# Fitting a minibinder to a thioesterase-like protein

A phenylalanine on a strand of the target, a thioesterase-like protein, offers its ring to the first helix of an 84-residue minibinder. Nearby, the binder's first strand pairs with the target's strand edge, and its sheet rests against a partly nonpolar, partly acidic helix. All structures and binding effects here come from calculation, not experiment.

Target sequence: MTQTSPATLVPPLAPHSETVRPEWVDYNGHMNVASYVLVFDHATDALLDAIGIGEAYRRAGGSFFIVEAHIAYRRELRAGDPVRIETQILGHDDKRLHAYLSMVHGESGELAATYEILGLHVDLKSRRAAPFPAPARERIQALAALHASRPRPADAGRGIGLGSRR

Starting binder: MSKYEKVAEFLGKNAYEIFLKFPKLKLIALVELEKPEGVALVFLFKKGTSKKTVKKAYEYFAKELKKNAGMDVSEIDEIEISYD

The predicted pose of the binder on its target:
Amino acid sequence: MTQTSPATLVPPLAPHSETVRPEWVDYNGHMNVASYVLVFDHATDALLDAIGIGEAYRRAGGSFFIVEAHIAYRRELRAGDPVRIETQILGHDDKRLHAYLSMVHGESGELAATYEILGLHVDLKSRRAAPFPAPARERIQALAALHASRPRPADAGRGIGLGSRR
Amino acid sequence: MSKYEKVAEFLGKNAYEIFLKFPKLKLIALVELEKPEGVALVFLFKKGTSKKTVKKAYEYFAKELKKNAGMDVSEIDEIEISYD
């Protein structure tokens, strides 16, 4: 398979992959809730790297706060299980990024957990919310456009009750 | 408003200031518990954060939750501390 177009070379952000580590499971051999959050945070860092606001950017005085992080646990995972986290940008504005992350078992494809975040760009020098730098905004726009072809997850935007049903 | 909705609203409005006050706290994840239904929170700290700092951050969180949402932290069904 060859590349179909330079303009669409990286249609999805590459899924973040890990193998469940022994220290992430409880005495029953099941991945504990906090370790799901940790793995999702690793995937979030990969997203931030891809849009140019990762660690190097933070050293230069930028930052990104996850001001809302909502997780739903679906299936147990065990040490040695391969996991893949697929990330979908659901929305953005000049200072904020709304993303939905799905952790699936890397072999079966079964959904293990979901993680919906709202992030806020902050200038650490001023310590105030600030617009994303132009390179990051451009990358966010490009990824969001690619992700718009995907179905929106049915539970997205409901948050943990912020979307009280009318 | 459900307990879950109150916590979610509190975080959306207040977590920013908490993260500014406690730079080693990376995030507070709100977790949906299914069996039984409930609310859990996971505080994810940077590696190497002292227990003293963790305790101060937790106490500050509990105080702000009470002040801003009228909710005692004991109403949260599970609370976990984790490190990156």
């Amino acid at each position: 398979m060859t590349q179909t177009s330079p303009a669409t070379l990286v249609p999805p952000l590459a899924p973040h992959s890990e193998t469940v580590r022994p220290e992430w499971v409880d005495y029953n051999g099941h991945m504990n809730v906090a370790s799901y959050v940790l793995v999702f945070d690793h995937a979030t860092d990969a997203l931030l790297d891809a849009i140019g606001i990762g660690e190097a950017y933070r050293r230069a005085g930028g930052s990104f706060f996850i001001v809302e992080a909502h997780i739903a646990y679906r299936r147990e995972l065990r040490a040695g299980d391969p996991v893949r986290i697929e990330t979908q940008i659901l929305g953005h504005d000049d200072k904020r990024l709304h993303a939905y992350l799905s952790m699936v078992h890397g072999e079966s494809g079964e959904l293990a957990a979901t993680y919906e975040i709202l992030g806020l760009h902050v200038d650490l020098k001023s310590r105030r919310a600030a617009p994303f730098p132009a390179p990051a905004r451009e990358r966010i726009q490009a990824l969001a456009a690619l992700h718009a072809s995907r179905p929106r997850p049915a539970d997205a935007g409901r948050g943990i009750g912020l979307g009280s049903r009318r | 408003m459900s307990k879950y909705e109150k916590v979610a609203e509190f975080l959306g409005k207040n977590a920013y200031e908490i993260f500014l006050k406690f730079p080693k706290l990376k995030l507070i994840a709100l977790v949906e518990l299914e069996k039984p239904e409930g609310v859990a929170l996971v505080f994810l700290f940077k590696k190497g954060t002292s227990k003293k700092t963790v305790k101060k951050a937790y106490e500050y969180f509990a105080k702000e939750l009470k002040k801003n949402a009228g909710m005692d932290v004991s109403e949260i069904d599970e609370i976990e501390i984790s490190y990156d």

Each mutant is made from the current lead, the best design so far, and compared with it. Substitutions are always in the binder.

## 1. G12R

What happens when G12R puts an arginine in the first helix?

Result: The mutant comes out ahead in the prediction and becomes the current lead. Glycine only grazes the target's V67 and E68, whereas arginine lies against E68 and forms a salt bridge with it. This pairing probably outweighs a hydrogen bond lost between binder E80 and the backbone of target A34.

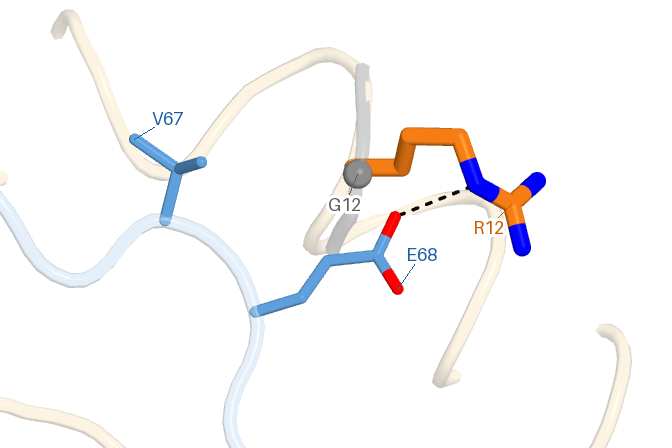
G12R near target V67 and E68, with the old side chain in gray, the new one in orange and target residues in blue. Only one of the repeated predictions is pictured each time, with dashes for its possible hydrogen bonds; the description keeps to bonds found in a majority of the models.

## 2. L30S

How does L30S, a small polar replacement in the first strand, fare?

Result: The prediction is about level, so leucine stays. Both residues make backbone hydrogen bonds with target A69 and I71, suggesting that the strand pairing does not need leucine. Serine adds a bond to the A69 backbone, and binder D84 meets target L38, without net benefit.

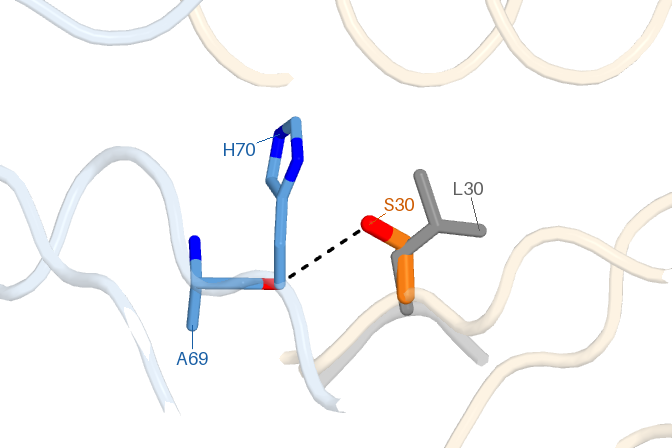
L30S beside target A69 and H70.

## 3. E5Y

Does E5Y, trading an acid for an aromatic ring in the first helix, matter?

Result: The calculation has no clear preference, and the current lead stands. Glutamate has no lasting contact with the target, and tyrosine merely brushes its R158.

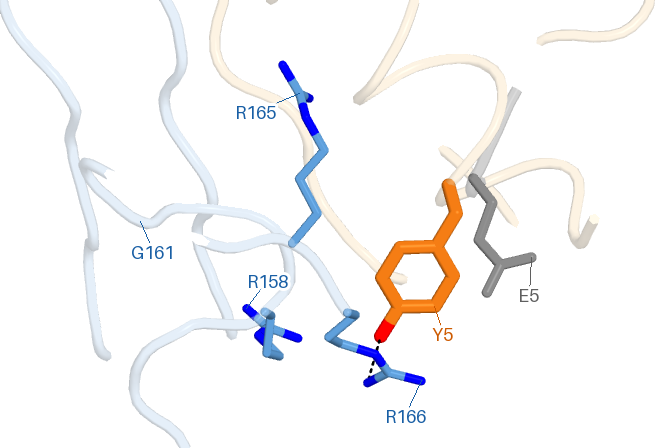
E5Y with target R158, G161, R165 and R166.

## 4. S2T

What does S2T do in the binder's opening loop?

Result: The prediction hardly moves, and serine is retained. Neither residue engages the target steadily, so the added methyl group seems to have nothing to meet.

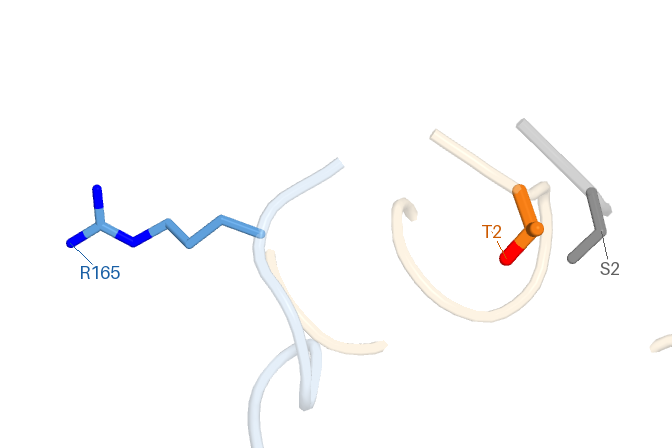
S2T with target R165.

## 5. A29W

What follows when A29W enlarges a side chain in the first strand?

Result: The calculation strongly disfavors it, and alanine stays. Alanine nestles against target V37, while the tryptophan mutant cannot be placed reliably on the target. A plausible inference is that so large a ring has no room beside the paired strands.

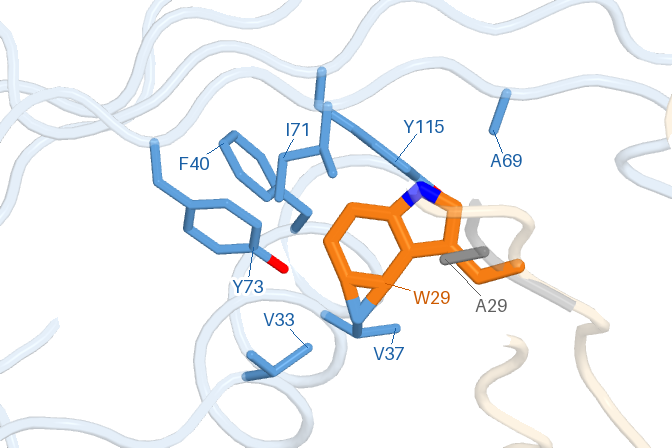
A29W among target residues including V33, V37, A69 and I71.

## 6. L20V/E34R/E80D

How does L20V/E34R/E80D, spanning the first helix, a loop and the third strand, compare?

Result: It comes out behind in the prediction and is dropped. V20 keeps leucine's partners, target F65 and R127, with a smaller side chain. R34 brings positive charge near target R158, where glutamate had no stable contact. D80 skims target V33 instead of A34. Repulsion or thinner packing could be responsible, but their effects cannot be separated.

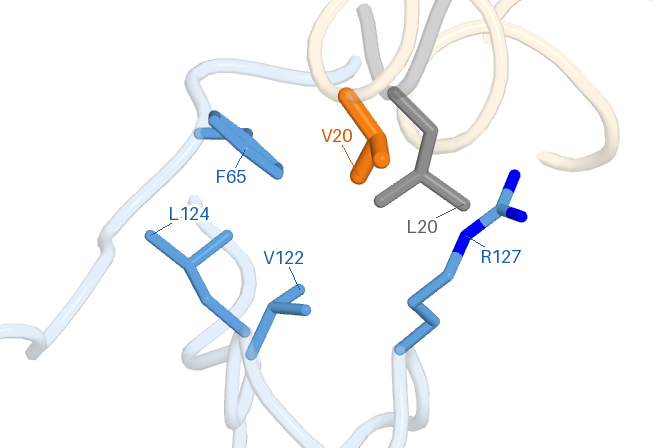
L20V with target F65, V122, L124 and R127.

## 7. L27F/I28K/E32K

What comes of rebuilding the first strand with L27F/I28K/E32K?

Result: The mutant falls far behind in the prediction and is discarded. In the current lead, L27 rests on target D41, while I28 and E32 lightly touch target A69 and I71, respectively. The mutant yields no trustworthy bound arrangement. Extra bulk or new positive charges might disturb this strand, but no single substitution can be blamed.

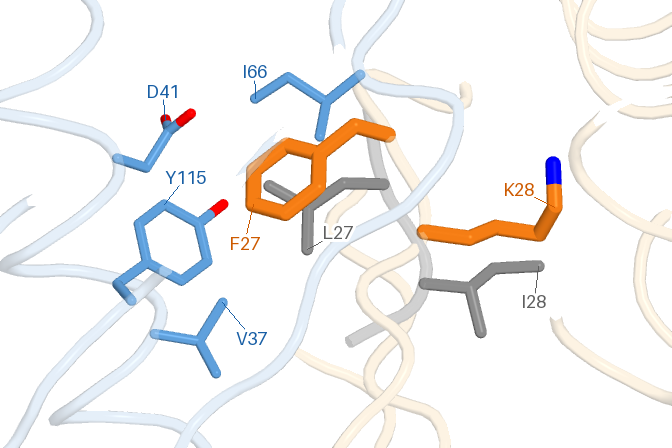
L27F/I28K with target V37, D41, I66 and Y115.

## 8. R12M

What if R12M keeps a long side chain in the first helix but removes its charge?

Result: It is heavily disfavored by the calculation, so arginine remains. Methionine still lies against target E68 and also reaches R165, but cannot form the salt bridge. Since arginine outdoes both glycine and methionine, its charged, hydrogen-bonding tip appears to matter more than filling space.

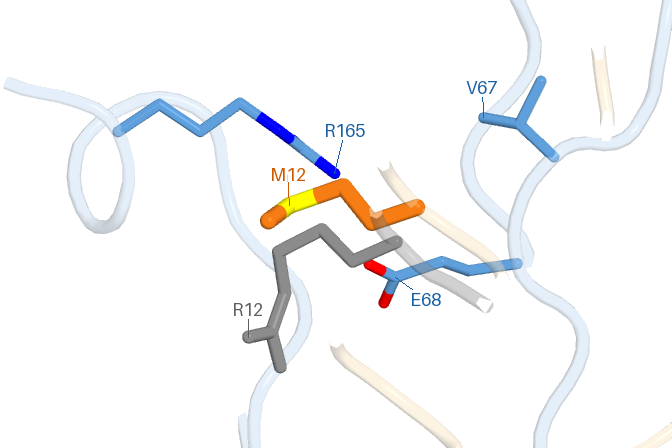
R12M with target V67, E68 and R165.

## 9. E5S

Does shortening a first-helix side chain through E5S make a difference?

Result: The two designs are roughly tied in the prediction, and glutamate stays. Serine, like glutamate, finds no regular partner on the target. With acidic, aromatic and small polar residues faring alike, this position looks permissive.

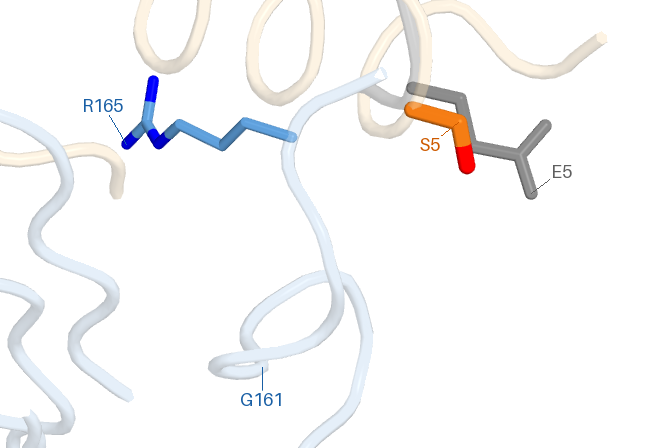
E5S with target G161 and R165.

## 10. A15S

What is the effect of A15S, which adds a hydroxyl to the first helix?

Result: The calculation favors this mutant, and it becomes the current lead, carrying G12R along. Serine preserves alanine's packing against target V67 and adds a hydrogen bond to that residue's backbone. The likely advantage is that a small hydroxyl can satisfy a polar backbone group without crowding the surface.

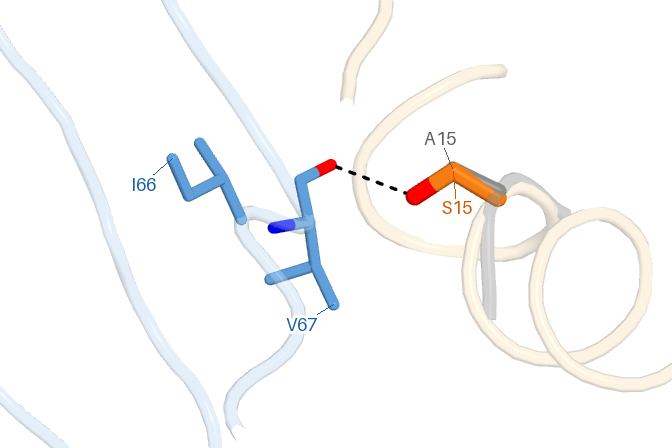
A15S beside target I66 and V67.

## 11. D84N

How does D84N, neutralizing the side chain at the binder's tail, turn out?

Result: The prediction is essentially unchanged, so aspartate is kept. Aspartate sits near the like charges of target D41 and D45, whereas asparagine hydrogen-bonds to D41 and H42 and leans on L38. Binder Y4 and V42 gain packing with target R158 and V33, and binder E32 gains a backbone bond with target I71. However, binder K26 loses its salt bridge to target D45, and binder L27 its packing on D41. The gains and losses may cancel.

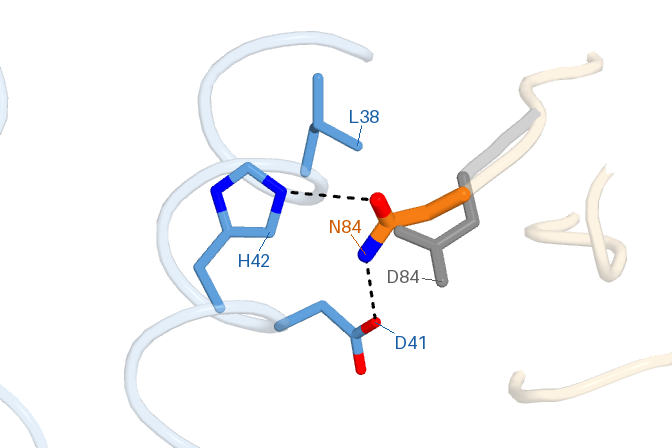
D84N with target L38, D41 and H42.

## 12. K52E

What does the charge reversal K52E do in the second helix?

Result: The calculation treats both designs about equally, and lysine stays. Neither side chain holds a contact with the target, which probably explains the indifference.

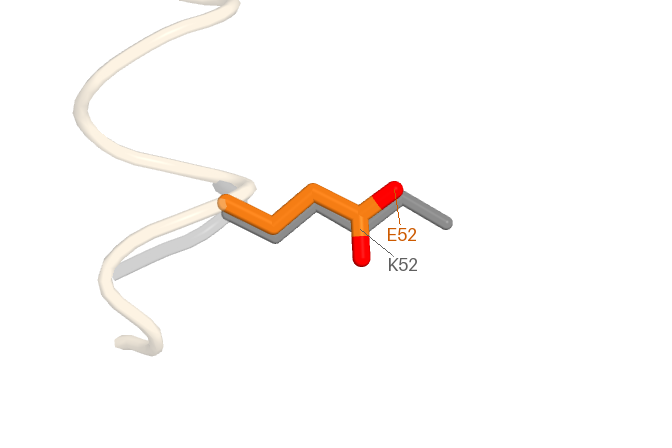
K52E, with no target residue near enough to be drawn.

## 13. A8S/L11F/K46R

Where does A8S/L11F/K46R, altering the first helix and a loop, leave the design?

Result: It moves ahead in the prediction, and all three substitutions enter the current lead. Alanine at position 8 only skims target E68 and H70, while serine hydrogen-bonds to H70. F11 brushes target V67, as leucine did, and also E68. Unlike the lysine it replaces, R46 settles against target R58, despite their like charges.

Packing against target H70 also passes from binder Y4 to L30, and binder R12 loses its salt bridge with target E68, so that particular bridge seems dispensable here. The new hydrogen bond may help, but the credit belongs to the combination.

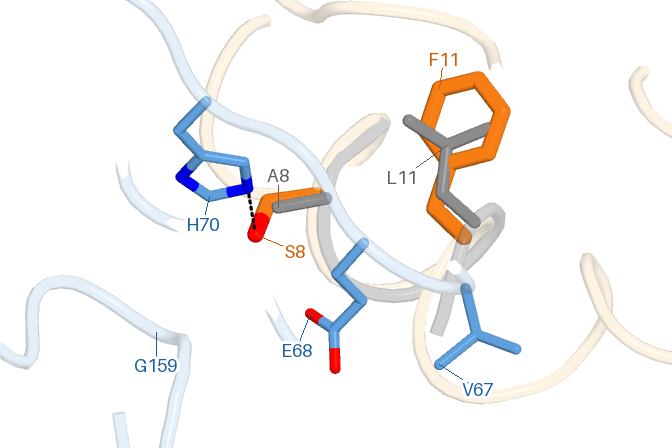
A8S/L11F with target V67, E68, H70 and G159.

## 14. P23E

What happens when P23E replaces the proline between the first helix and first strand?

Result: The mutant lands far behind in the prediction, and proline is retained. Proline makes only glancing contact with target R58, while glutamate meets F65 and forms a salt bridge with R127. Elsewhere, binder R12 loses its packing on target E68, binder Y16 loses its bond to the target R128 backbone, and binder R46 no longer has its charge near target R58.

These contacts do not readily explain so large a setback. Perhaps proline's rigid ring holds the helix and strand in register.

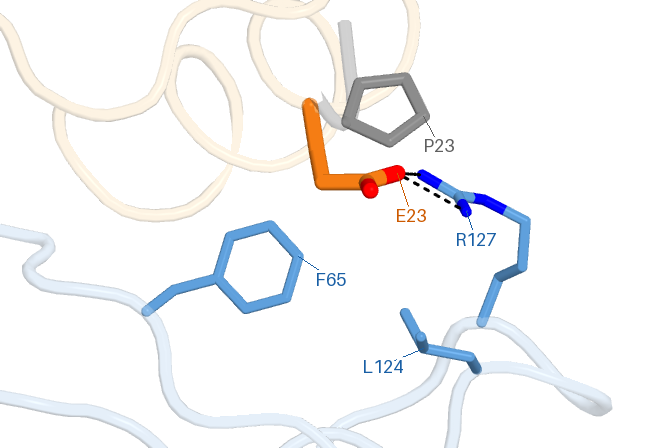
P23E with target F65, L124 and R127.

## 15. L27F/L44N/E80S

How does L27F/L44N/E80S, with a substitution in each of three strands, perform?

Result: The calculation disfavors it by a wide margin, leaving the current lead in place. F27 keeps leucine's contacts with target D41 and I66 and adds V37, while binder A29 loses its hold on V37. N44 scarcely reaches target D41, where leucine packed. Both position 80 and binder V42 lose their packing against target A34.

The sheet seems to fit the target helix less well. L27F appears in two strongly disfavored mutants, which makes it suspect, but it is never tested alone.

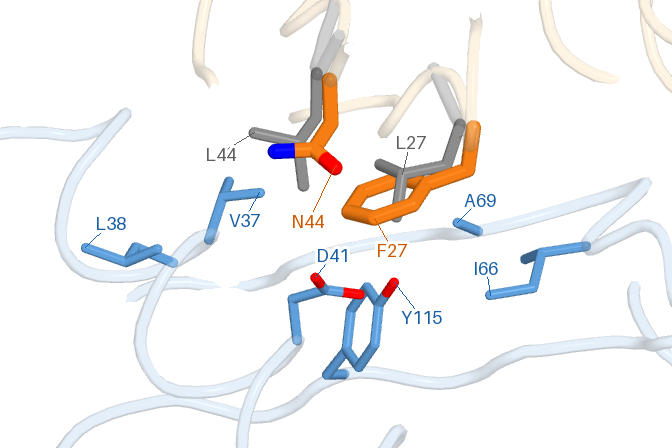
L27F/L44N with target residues including V37, L38, D41 and I66.

## 16. Y16D

What does Y16D, exchanging a first-helix ring for a short acid, bring?

Result: It comes out about even in the prediction, and tyrosine stays. Tyrosine covers target F65, L120 and V122 and hydrogen-bonds to the backbones of R127 and R128. Aspartate gives these up for a salt bridge with target R165, while binder R12 gains contact with target S164. The new interactions may compensate, so a well-connected residue need not be irreplaceable.

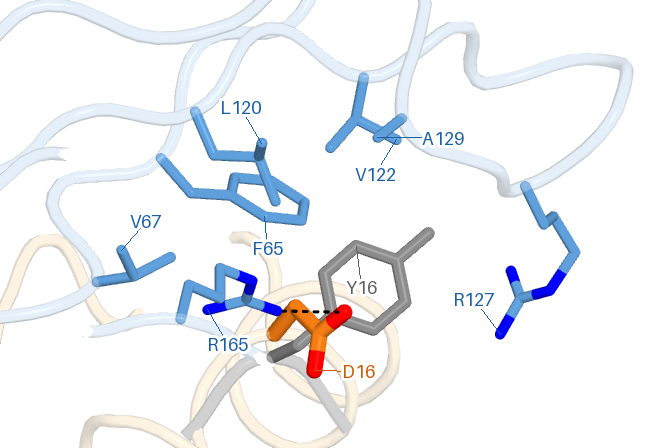
Y16D with target residues including F65, L120, V122, R127 and R165.

## The final design

The overall best design carries A8S/L11F/G12R/A15S/K46R. It comes out far ahead of the starting binder in the prediction, and its interface is modelled with confidence.

Final binder: MSKYEKVSEFFRKNSYEIFLKFPKLKLIALVELEKPEGVALVFLFRKGTSKKTVKKAYEYFAKELKKNAGMDVSEIDEIEISYD

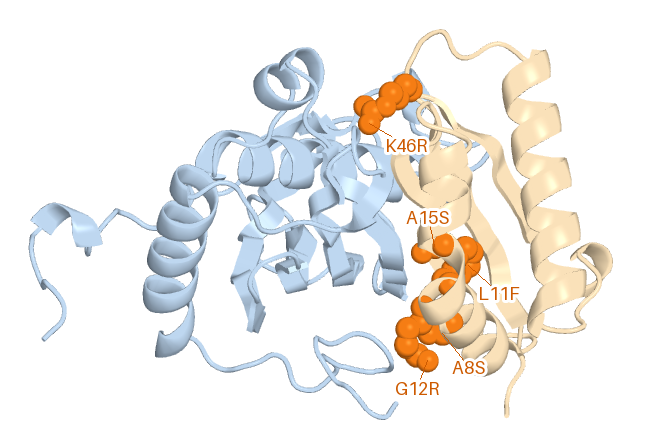
The whole final complex, with the target in pale blue, the binder in pale orange and side chains that differ from the start as orange spheres.

## What this target wants from a binder

The predictions favor a paired strand flanked by closely fitting side chains. Binder position 30 bonds through its backbone to target A69 and I71, with either leucine or serine. Around it, the binder's small A29 and aliphatic L27, V31, V42 and L44 cover target A34, V37, D41, I66 and I71, while the positive K26 pairs with target D41 and D45.

Along the first helix, they favor serine at 15, bonding to the target V67 backbone, and arginine at 12, which finally rests on target E68 and bonds to the G159 backbone. Serine at 8, facing target H70, is favored in combination with binder F11 and R46. Binder Y16, F19 and L20 supply nonpolar surface around target F65, although position 16 also accepts aspartate.

The calculations argue against great bulk at binder position 29, glycine or methionine at 12, and glutamate in place of P23. They also discourage the combinations that put phenylalanine at 27 alongside new charged or polar residues in the sheet, or that shorten L20 and E80 while placing arginine near target R158. Positions 2, 5 and 52 appear to offer little predicted gain.